Variants of a minibinder against a Sel1 repeat protein

Our target was a Sel1 repeat protein from the Sinorhizobium/Ensifer group, with this sequence: MIRNTIGKLKTILTPRPSATNISPRLLELATSGNVDAQAKLAEIYFNDGGEEHYAASLHWNRQAARQGHPAAQARLVTIYQRGLGVERDPQEASRWLRSIGQPRPRHEPGHAVSGKIAKQEA

We started from this minibinder: SRAEAIERFRRVFREYVRYLEASGRELSDLDIAALDLYPAAQDSPGSVDRAELERFADEMERRLDAR

Predicted complex (target, then binder):
């Protein structure tokens, strides 16, 4: 019990996590498909910025957005609209914008996200 | 309340996004700022400024009403 409280206080009192100190546990969860972990990694890389970090953010946002994560979908719109770590692609941005406007049951692995069907051949 | 402001922002934002998508116009500075605020409202609702949520929701509604 005290450990959970201290951990929460550390999060509040410390600077935001950065790409230079990614928790191994967070990385393991994201790699295993946990959507919240994927979205968290994507957020960390997005906030740190720079070409390499935006590219990493794109990778993790795509994974979480395919699972219906709304925050990841919003970041993909910005990423593709402005060409952050990837060539600018307004059509792809528009596809993710549509996903935000027409939410579907999320948290289902597989085909719950409309963009996932279009991306499954990769 | 903050919870009510978040819920309203989310509803208005979704409708506004549909409008943006249907209109095909370029995303403005307001649109990008709303897109940046949306992840925080979803993931860290305690960290978002209530007044900011209401200002963005008000402006998006104004634009929707002007359609």
């Amino acid at each position: 019990m005290i450990r959970n409280t201290i951990g929460k206080l550390k999060t509040i009192l410390t600077p935001r996590p950065s790409a230079t100190n990614i928790s191994p546990r967070l990385l393991e969860l994201a790699t295993s498909g946990n959507v919240d972990a994927q979205a968290k990694l994507a957020e960390i890389y997005f906030n740190d910025g720079g070409e390499e970090h935006y590219a990493a953010s794109l990778h993790w946002n795509r994974q979480a957005a395919r699972q219906g994560h709304p925050a990841a979908q919003a970041r993909l719109v910005t990423i593709y609209q402005r060409g952050l770590g990837v060539e600018r692609d307004p059509q792809e941005a528009s596809r993710w914008l549509r996903s935000i406007g027409q939410p579907r049951p999320r948290h289902e692995p597989g085909h719950a996200v409309s963009g996932k069907i279009a991306k499954q051949e990769a | 309340s903050r919870a009510e402001a978040i819920e309203r922002f989310r509803r208005v934002f979704r409708e506004y996004v549909r409008y943006l998508e249907a209109s095909g116009r370029e995303l403005s500075d307001l649109d990008i700022a709303a897109l940046d605020l949306y992840p925080a409202a979803q993931d860290s609702p305690g960290s978002v400024d209530r007044a900011e949520l209401e200002r963005f929701a008000d402006e998006m509604e104004r634009r929707l009403d002007a359609r």

Every structure and every effect on binding that I describe was predicted by computer, and none was measured.

Let's begin with E21F, in the binder's first helix. Of the two, the parent sequence and this mutant, the better predicted binder was the parent. Its Glu21 lay against the target's Leu97 and Arg98 and formed a salt bridge with the arginine. Phenylalanine has no charge to offer there, which may be why the mutant could not be placed reliably on the target.

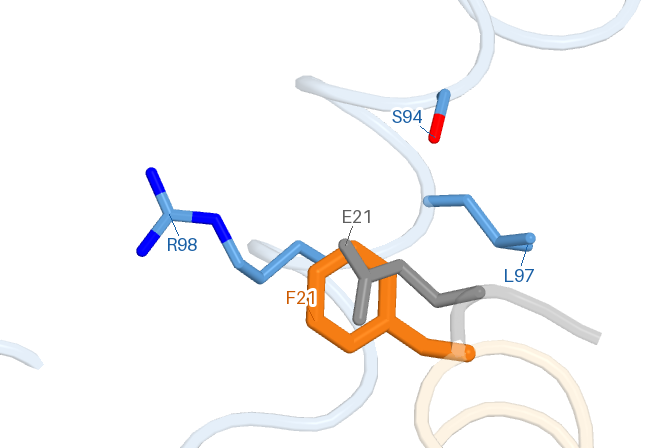
Here is E21F beside target Ser94, Leu97 and Arg98, with the old side chain in gray, the new one in orange and the target's residues in blue. In every panel, a dashed line is a polar contact in that particular model; only those that persist from model to model count as bonds in the text.

When V17L was introduced, one turn earlier, the predicted verdict was impaired binding. The binder's Val17 rested on the target's Leu97 and Ile100, whereas the leucine mutant had no clear binding mode. Both side chains are hydrophobic, so I suspect the difference was one of shape.

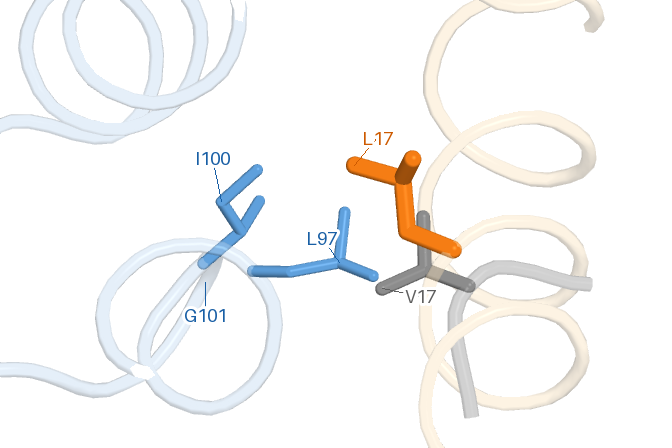
V17L is shown with target Leu97, Ile100 and Gly101.

In the second helix, the L35Y mutant was predicted to be a worse binder than the parent sequence. Leu35 sat on two small nonpolar target residues, Ala74 and Val77. With tyrosine the complex became uncertain, perhaps because a broad ring with a polar tip suited that patch poorly.

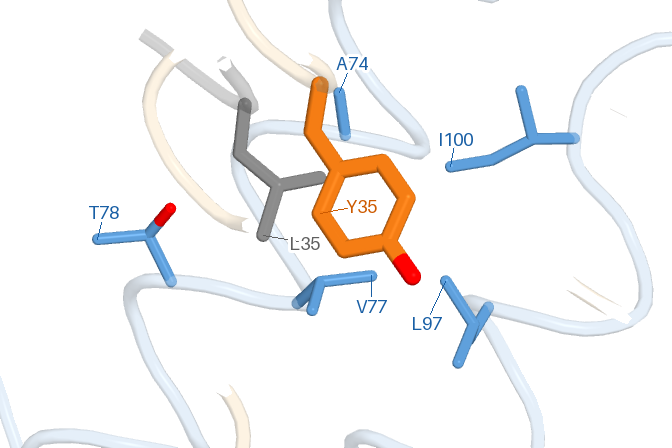
L35Y is shown with target Ala74, Val77, Thr78, Leu97 and Ile100.

After D43L, at the end of that helix, the binder showed a large gain in predicted affinity. Asp43 had only grazed the target's His69, Ala71 and Arg75, but leucine settled against target Ala39, Glu43 and Ala71. It probably helped to cover those alanines and remove a negative charge near a glutamate. Elsewhere, binder Asp36 gained a salt bridge to target Arg75, binder Tyr38 reached target Ala71, and binder Ser44 formed a hydrogen bond to target Lys40. This mutant became the parent sequence.

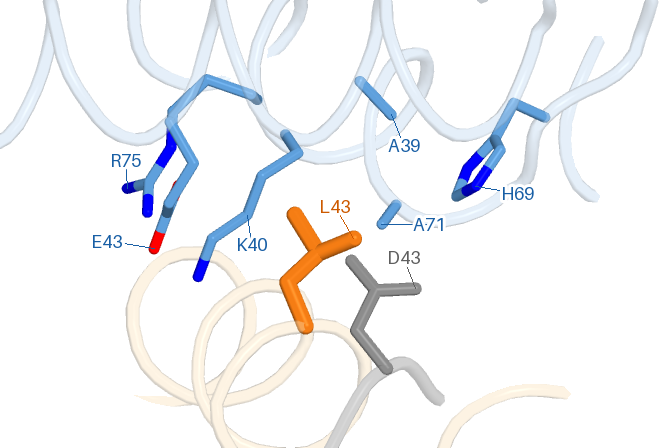
D43L is shown with target Ala39, Lys40, Glu43, His69, Ala71 and Arg75.

With L35F, the modelled complex seemed more loosely bound than that of the new parent. The ring kept leucine's contacts with target Ala74 and Val77 and added Leu97 and Ile100, but the salt bridge from binder Glu21 to target Arg98 disappeared. Taken with tyrosine, this suggested that aromatic bulk was unwelcome even when it touched more of the target.

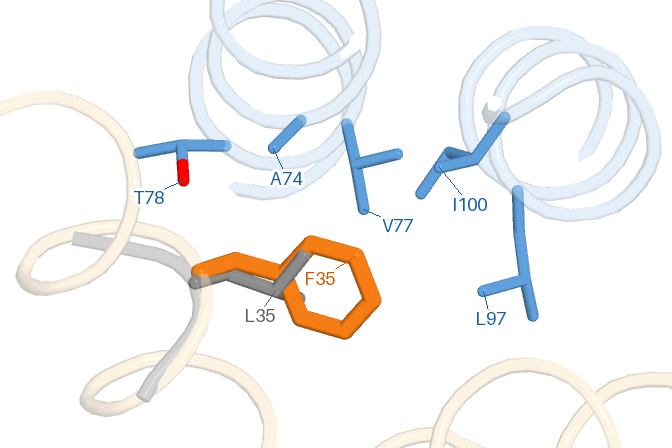
L35F appears among target Ala74, Val77, Thr78, Leu97 and Ile100.

Given A40E, also in the second helix, the binder was expected to bind far worse. Ala40 just brushed the target's Glu43, so the mutation may have forced two negative charges together. No dependable complex emerged in which to check that.

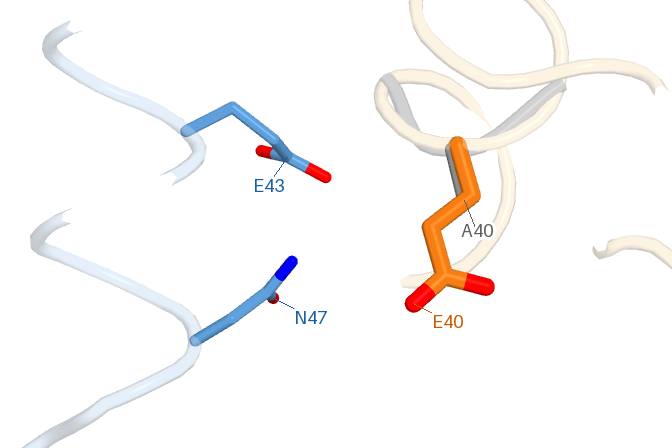
A40E is laid onto the parent's pose, near target Glu43 and Asn47.

Between the parent sequence and the V17T mutant, the prediction favored the parent. Threonine kept the contact with target Ile100 but lost Leu97. It has nearly the shape of valine, with a hydroxyl in place of a methyl group. Together with the leucine result, that pointed to a need for something both compact and nonpolar.

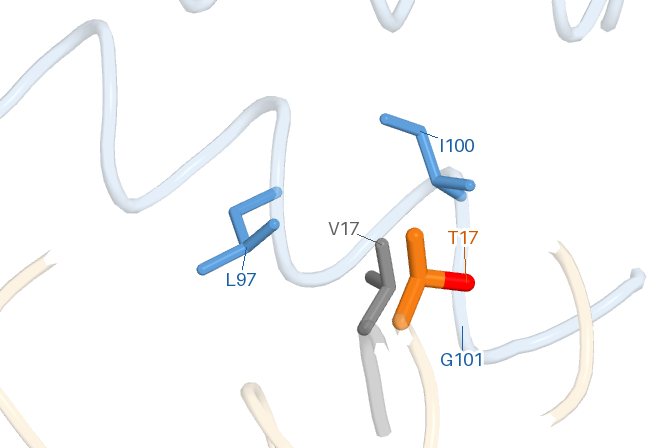
V17T appears beside target Leu97, Ile100 and Gly101.

For L43F, the computed verdict was a severe impairment. Leucine had fitted against the target's Ala39, Glu43 and Ala71, while the phenylalanine mutant found no convincing placement. Since leucine also outranked aspartate, the site apparently wanted a hydrophobic group of moderate size.

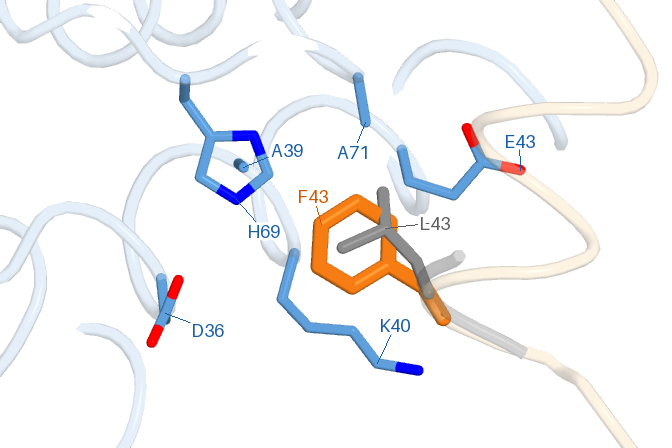
L43F is shown with target Asp36, Ala39, Lys40, Glu43, His69 and Ala71.

The L35E mutant was a far worse predicted binder than the parent sequence. Its position on the target was unresolved, but burying a carboxylate where leucine had covered target Ala74 and Val77 would presumably be costly, as neither side chain can replace the water that a charge gives up.

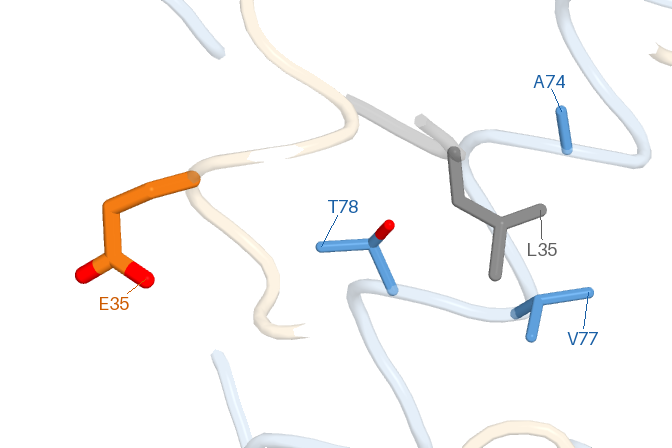
L35E is laid onto the parent's pose, near target Ala74, Val77 and Thr78.

After L20P, in the first helix, the binder showed a large loss in predicted affinity. Leu20 hardly reached the target's Leu97, so that contact did little to explain why the complex became uncertain. More likely, proline disturbed the helix that carried binder Val17 and Glu21, because it cannot donate a backbone hydrogen bond.

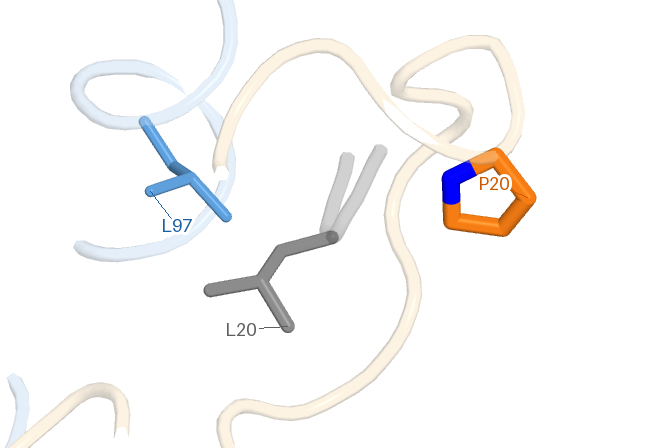
L20P is laid onto the parent's pose, near target Leu97.

With S44E, in the loop after the second helix, the modelled complex seemed much more loosely bound. Ser44 had been hydrogen bonded to the target's Lys40. You might expect glutamate to pair well with a lysine, yet no reliable arrangement came out, and the contacts did not tell us why.

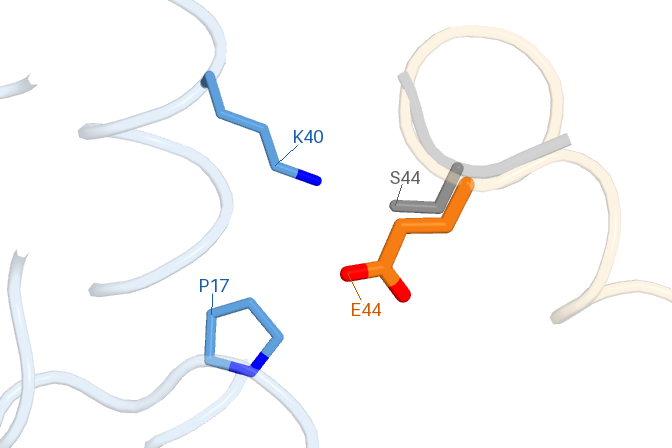
S44E is laid onto the parent's pose, near target Pro17 and Lys40.

Given Y38W, back in the second helix, the binder was predicted to hold the target far less well. Tyr38 lay against target Pro70 and Ala71, and aromatic rings often stack well on proline. Tryptophan is aromatic too, but it left the binding mode undefined, possibly because its double ring was too large.

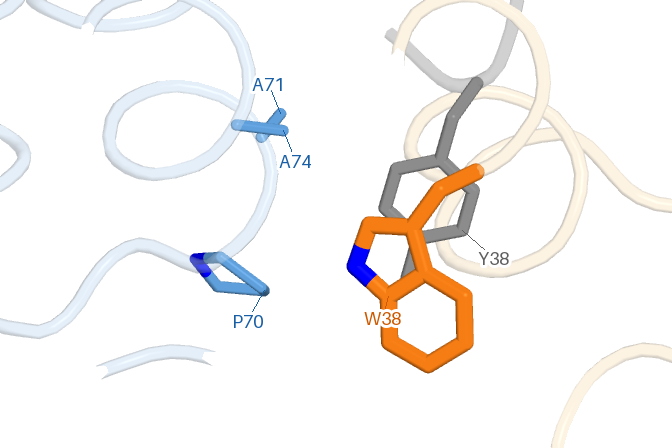
Y38W is shown with target Pro70, Ala71 and Ala74.

Of the parent sequence and the Y38N mutant, the better predicted binder was the parent, by a wide margin. Again there was no trustworthy complex. Small, polar asparagine probably could not cover target Pro70 and Ala71 as tyrosine had, so a single ring looked like the best fit of those tried.

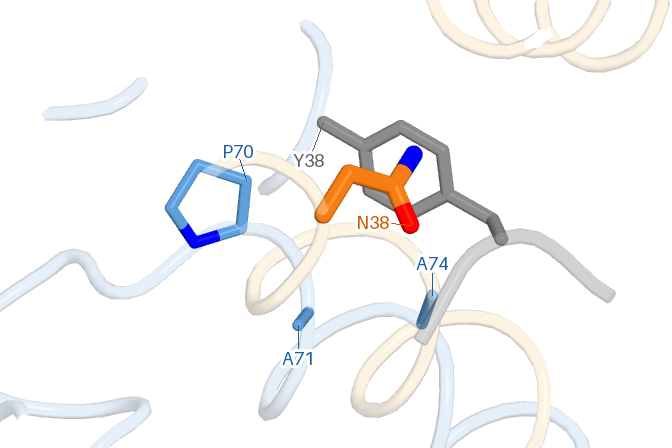
Y38N is laid onto the parent's pose, near target Pro70, Ala71 and Ala74.

When R18F was introduced into the first helix, the verdict was a sharp drop in predicted binding. Arg18 leaned on Gly101, in a target loop, and in the starting design it had also hydrogen bonded to that backbone. The mutant could not be placed with confidence. My guess is that exposed backbone suited a flexible, polar neighbor better than a ring.

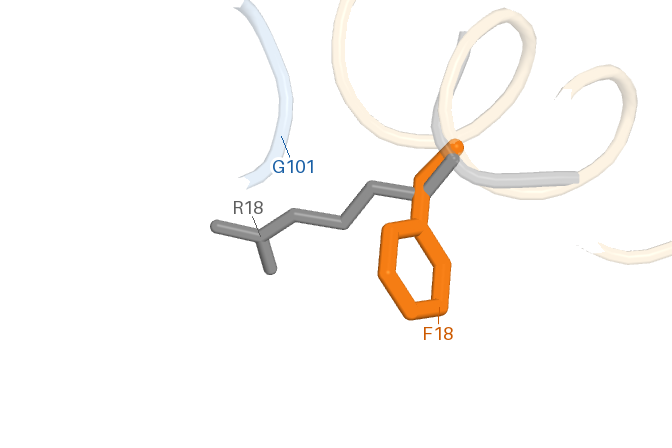
R18F is laid onto the parent's pose, near target Gly101.

The F13M mutant, in the same helix, was computed to be a much worse binder than the parent sequence. Phe13 had touched target Ile100 in the starting design but had no consistent partner in this parent, so direct contacts did not account for the mutant's ill-defined complex. The ring may have supported the binder's own fold.

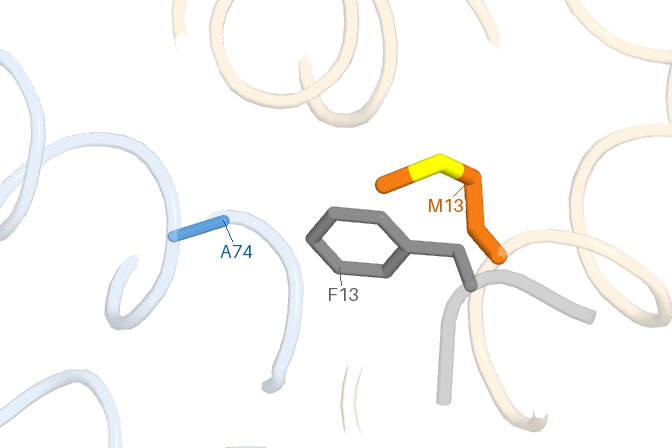
F13M is shown with target Ala74.

After P39A, in the second helix, the binder showed a large gain in predicted affinity. Pro39 had touched target Ala71, Ala74 and Arg75. Alanine kept Ala71 and Arg75, and binder Tyr38 picked up Ala74, although binder Ser44 lost its hydrogen bond to target Lys40. Those exchanges hardly explained so large an effect. I would infer that removing proline allowed a more regular helix while keeping the side chain small. This mutant, which also carried D43L, became the parent sequence.

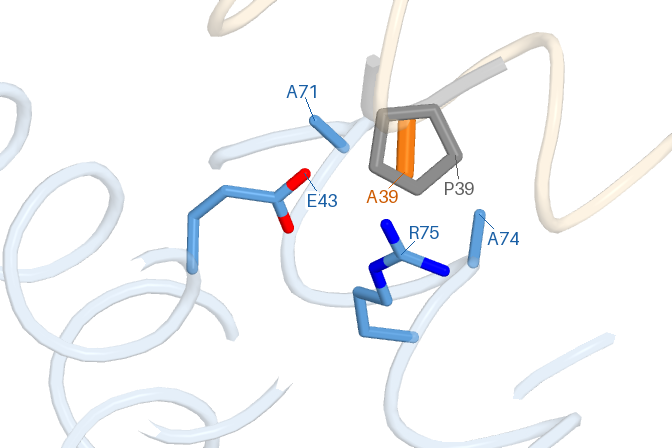
P39A is shown with target Glu43, Ala71, Ala74 and Arg75.

With I32R, earlier in that helix, the predicted complex seemed far more loosely bound. Ile32 had nestled against target Thr78, Gln81 and Arg82. Arginine lost Gln81 and brought its positive charge close to Arg82, and the binder shifted, plausibly through repulsion. Binder Leu27 now met target Val77, and binder Ala39 and Gln42 met target Pro70. But binder Tyr38 left that proline, and binder Asp36 lost both its salt bridge to target Arg75 and its hydrogen bond to target Thr78.

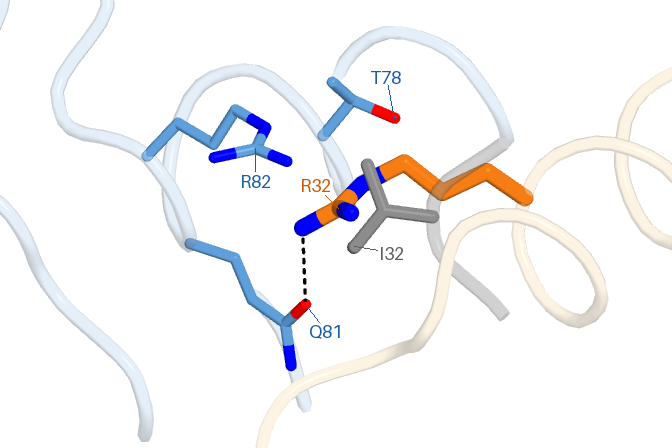
I32R is shown with target Thr78, Gln81 and Arg82.

Given D65R, in the third helix, the binder was expected to bind about as well as before. Neither side chain made a lasting contact with the target, which was probably why even a charge reversal mattered so little. The mutation was not carried forward.

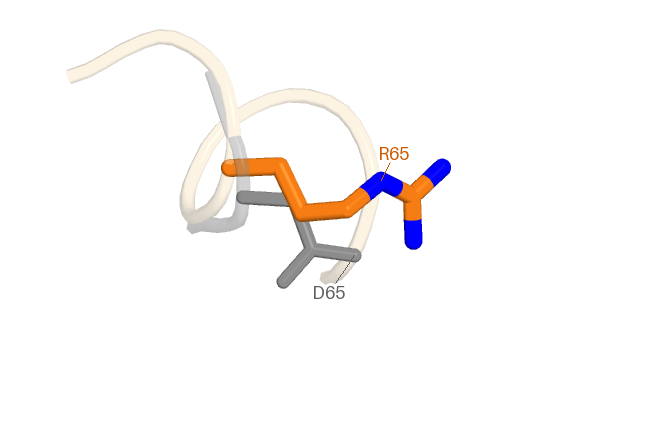
D65R is shown with no target residue close enough to draw.

Between the parent sequence and the I32A mutant, the better predicted binder was the parent. Alanine only skimmed target Arg82 and gave up Thr78 and Gln81. Binder Arg18 regained its contact and hydrogen bond with target Gly101, and binder Glu21 touched target Leu97 again. However, binder Asp36 lost its hydrogen bond to target Thr78, and binder Tyr38 left target Ala74. Considering arginine as well, this position seemed to need bulk without positive charge.

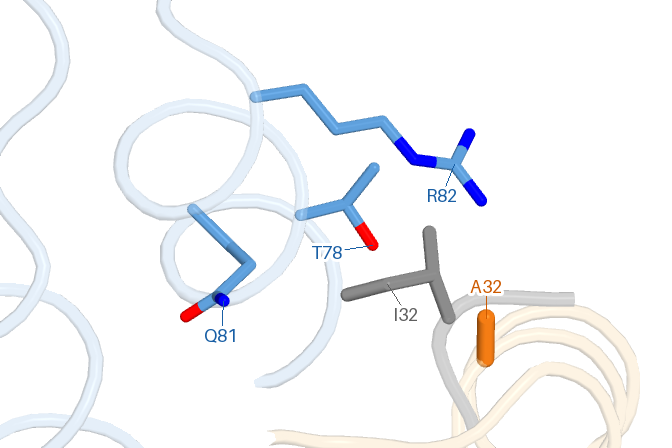
I32A appears beside target Thr78, Gln81 and Arg82.

The best design overall was therefore D43L/P39A, which had a confidently modelled interface and was predicted to bind far better than the start. Its sequence was: SRAEAIERFRRVFREYVRYLEASGRELSDLDIAALDLYAAAQLSPGSVDRAELERFADEMERRLDAR

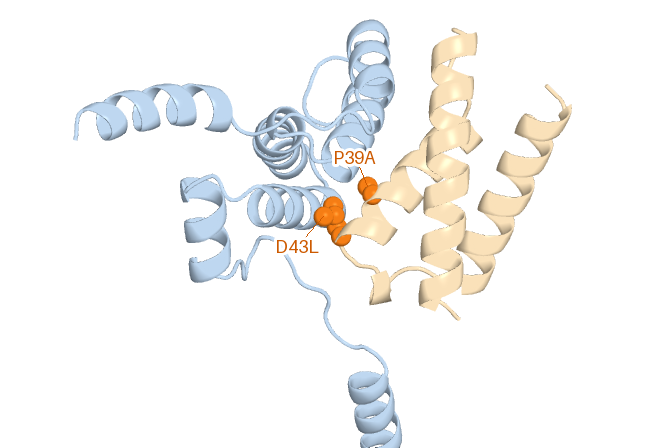
The whole D43L/P39A complex is shown with the target in pale blue, the binder in pale orange and the two changed side chains as orange spheres.

So what did this target want? The predictions favored a binder whose second helix presented closely fitting, mostly nonpolar side chains. That meant Ile32 against target Thr78, Gln81 and Arg82; Leu35 on target Ala74 and Val77; the ring of Tyr38 on target Pro70 and Ala74; a small, helix-friendly Ala39 by target Ala71 and Arg75; and Leu43 against target Ala39, Glu43 and Ala71. From the first helix, a compact Val17 covered target Leu97 and Ile100.

Around those contacts, the favored design set acidic side chains opposite the target's arginines. Binder Asp29 and Asp36 formed salt bridges with Arg82 and Arg75, though neither aspartate was varied, and binder Glu21 lay against Arg98. The predictions also favored keeping the binder's Phe13, Arg18, Leu20, Ala40 and Ser44, despite their sparse contacts. They argued against proline at binder positions 20 and 39, larger rings at 35, 38 and 43, polar replacements on the nonpolar patches, trimming Ile32, and placing a like charge beside the target's Glu43 or Arg82.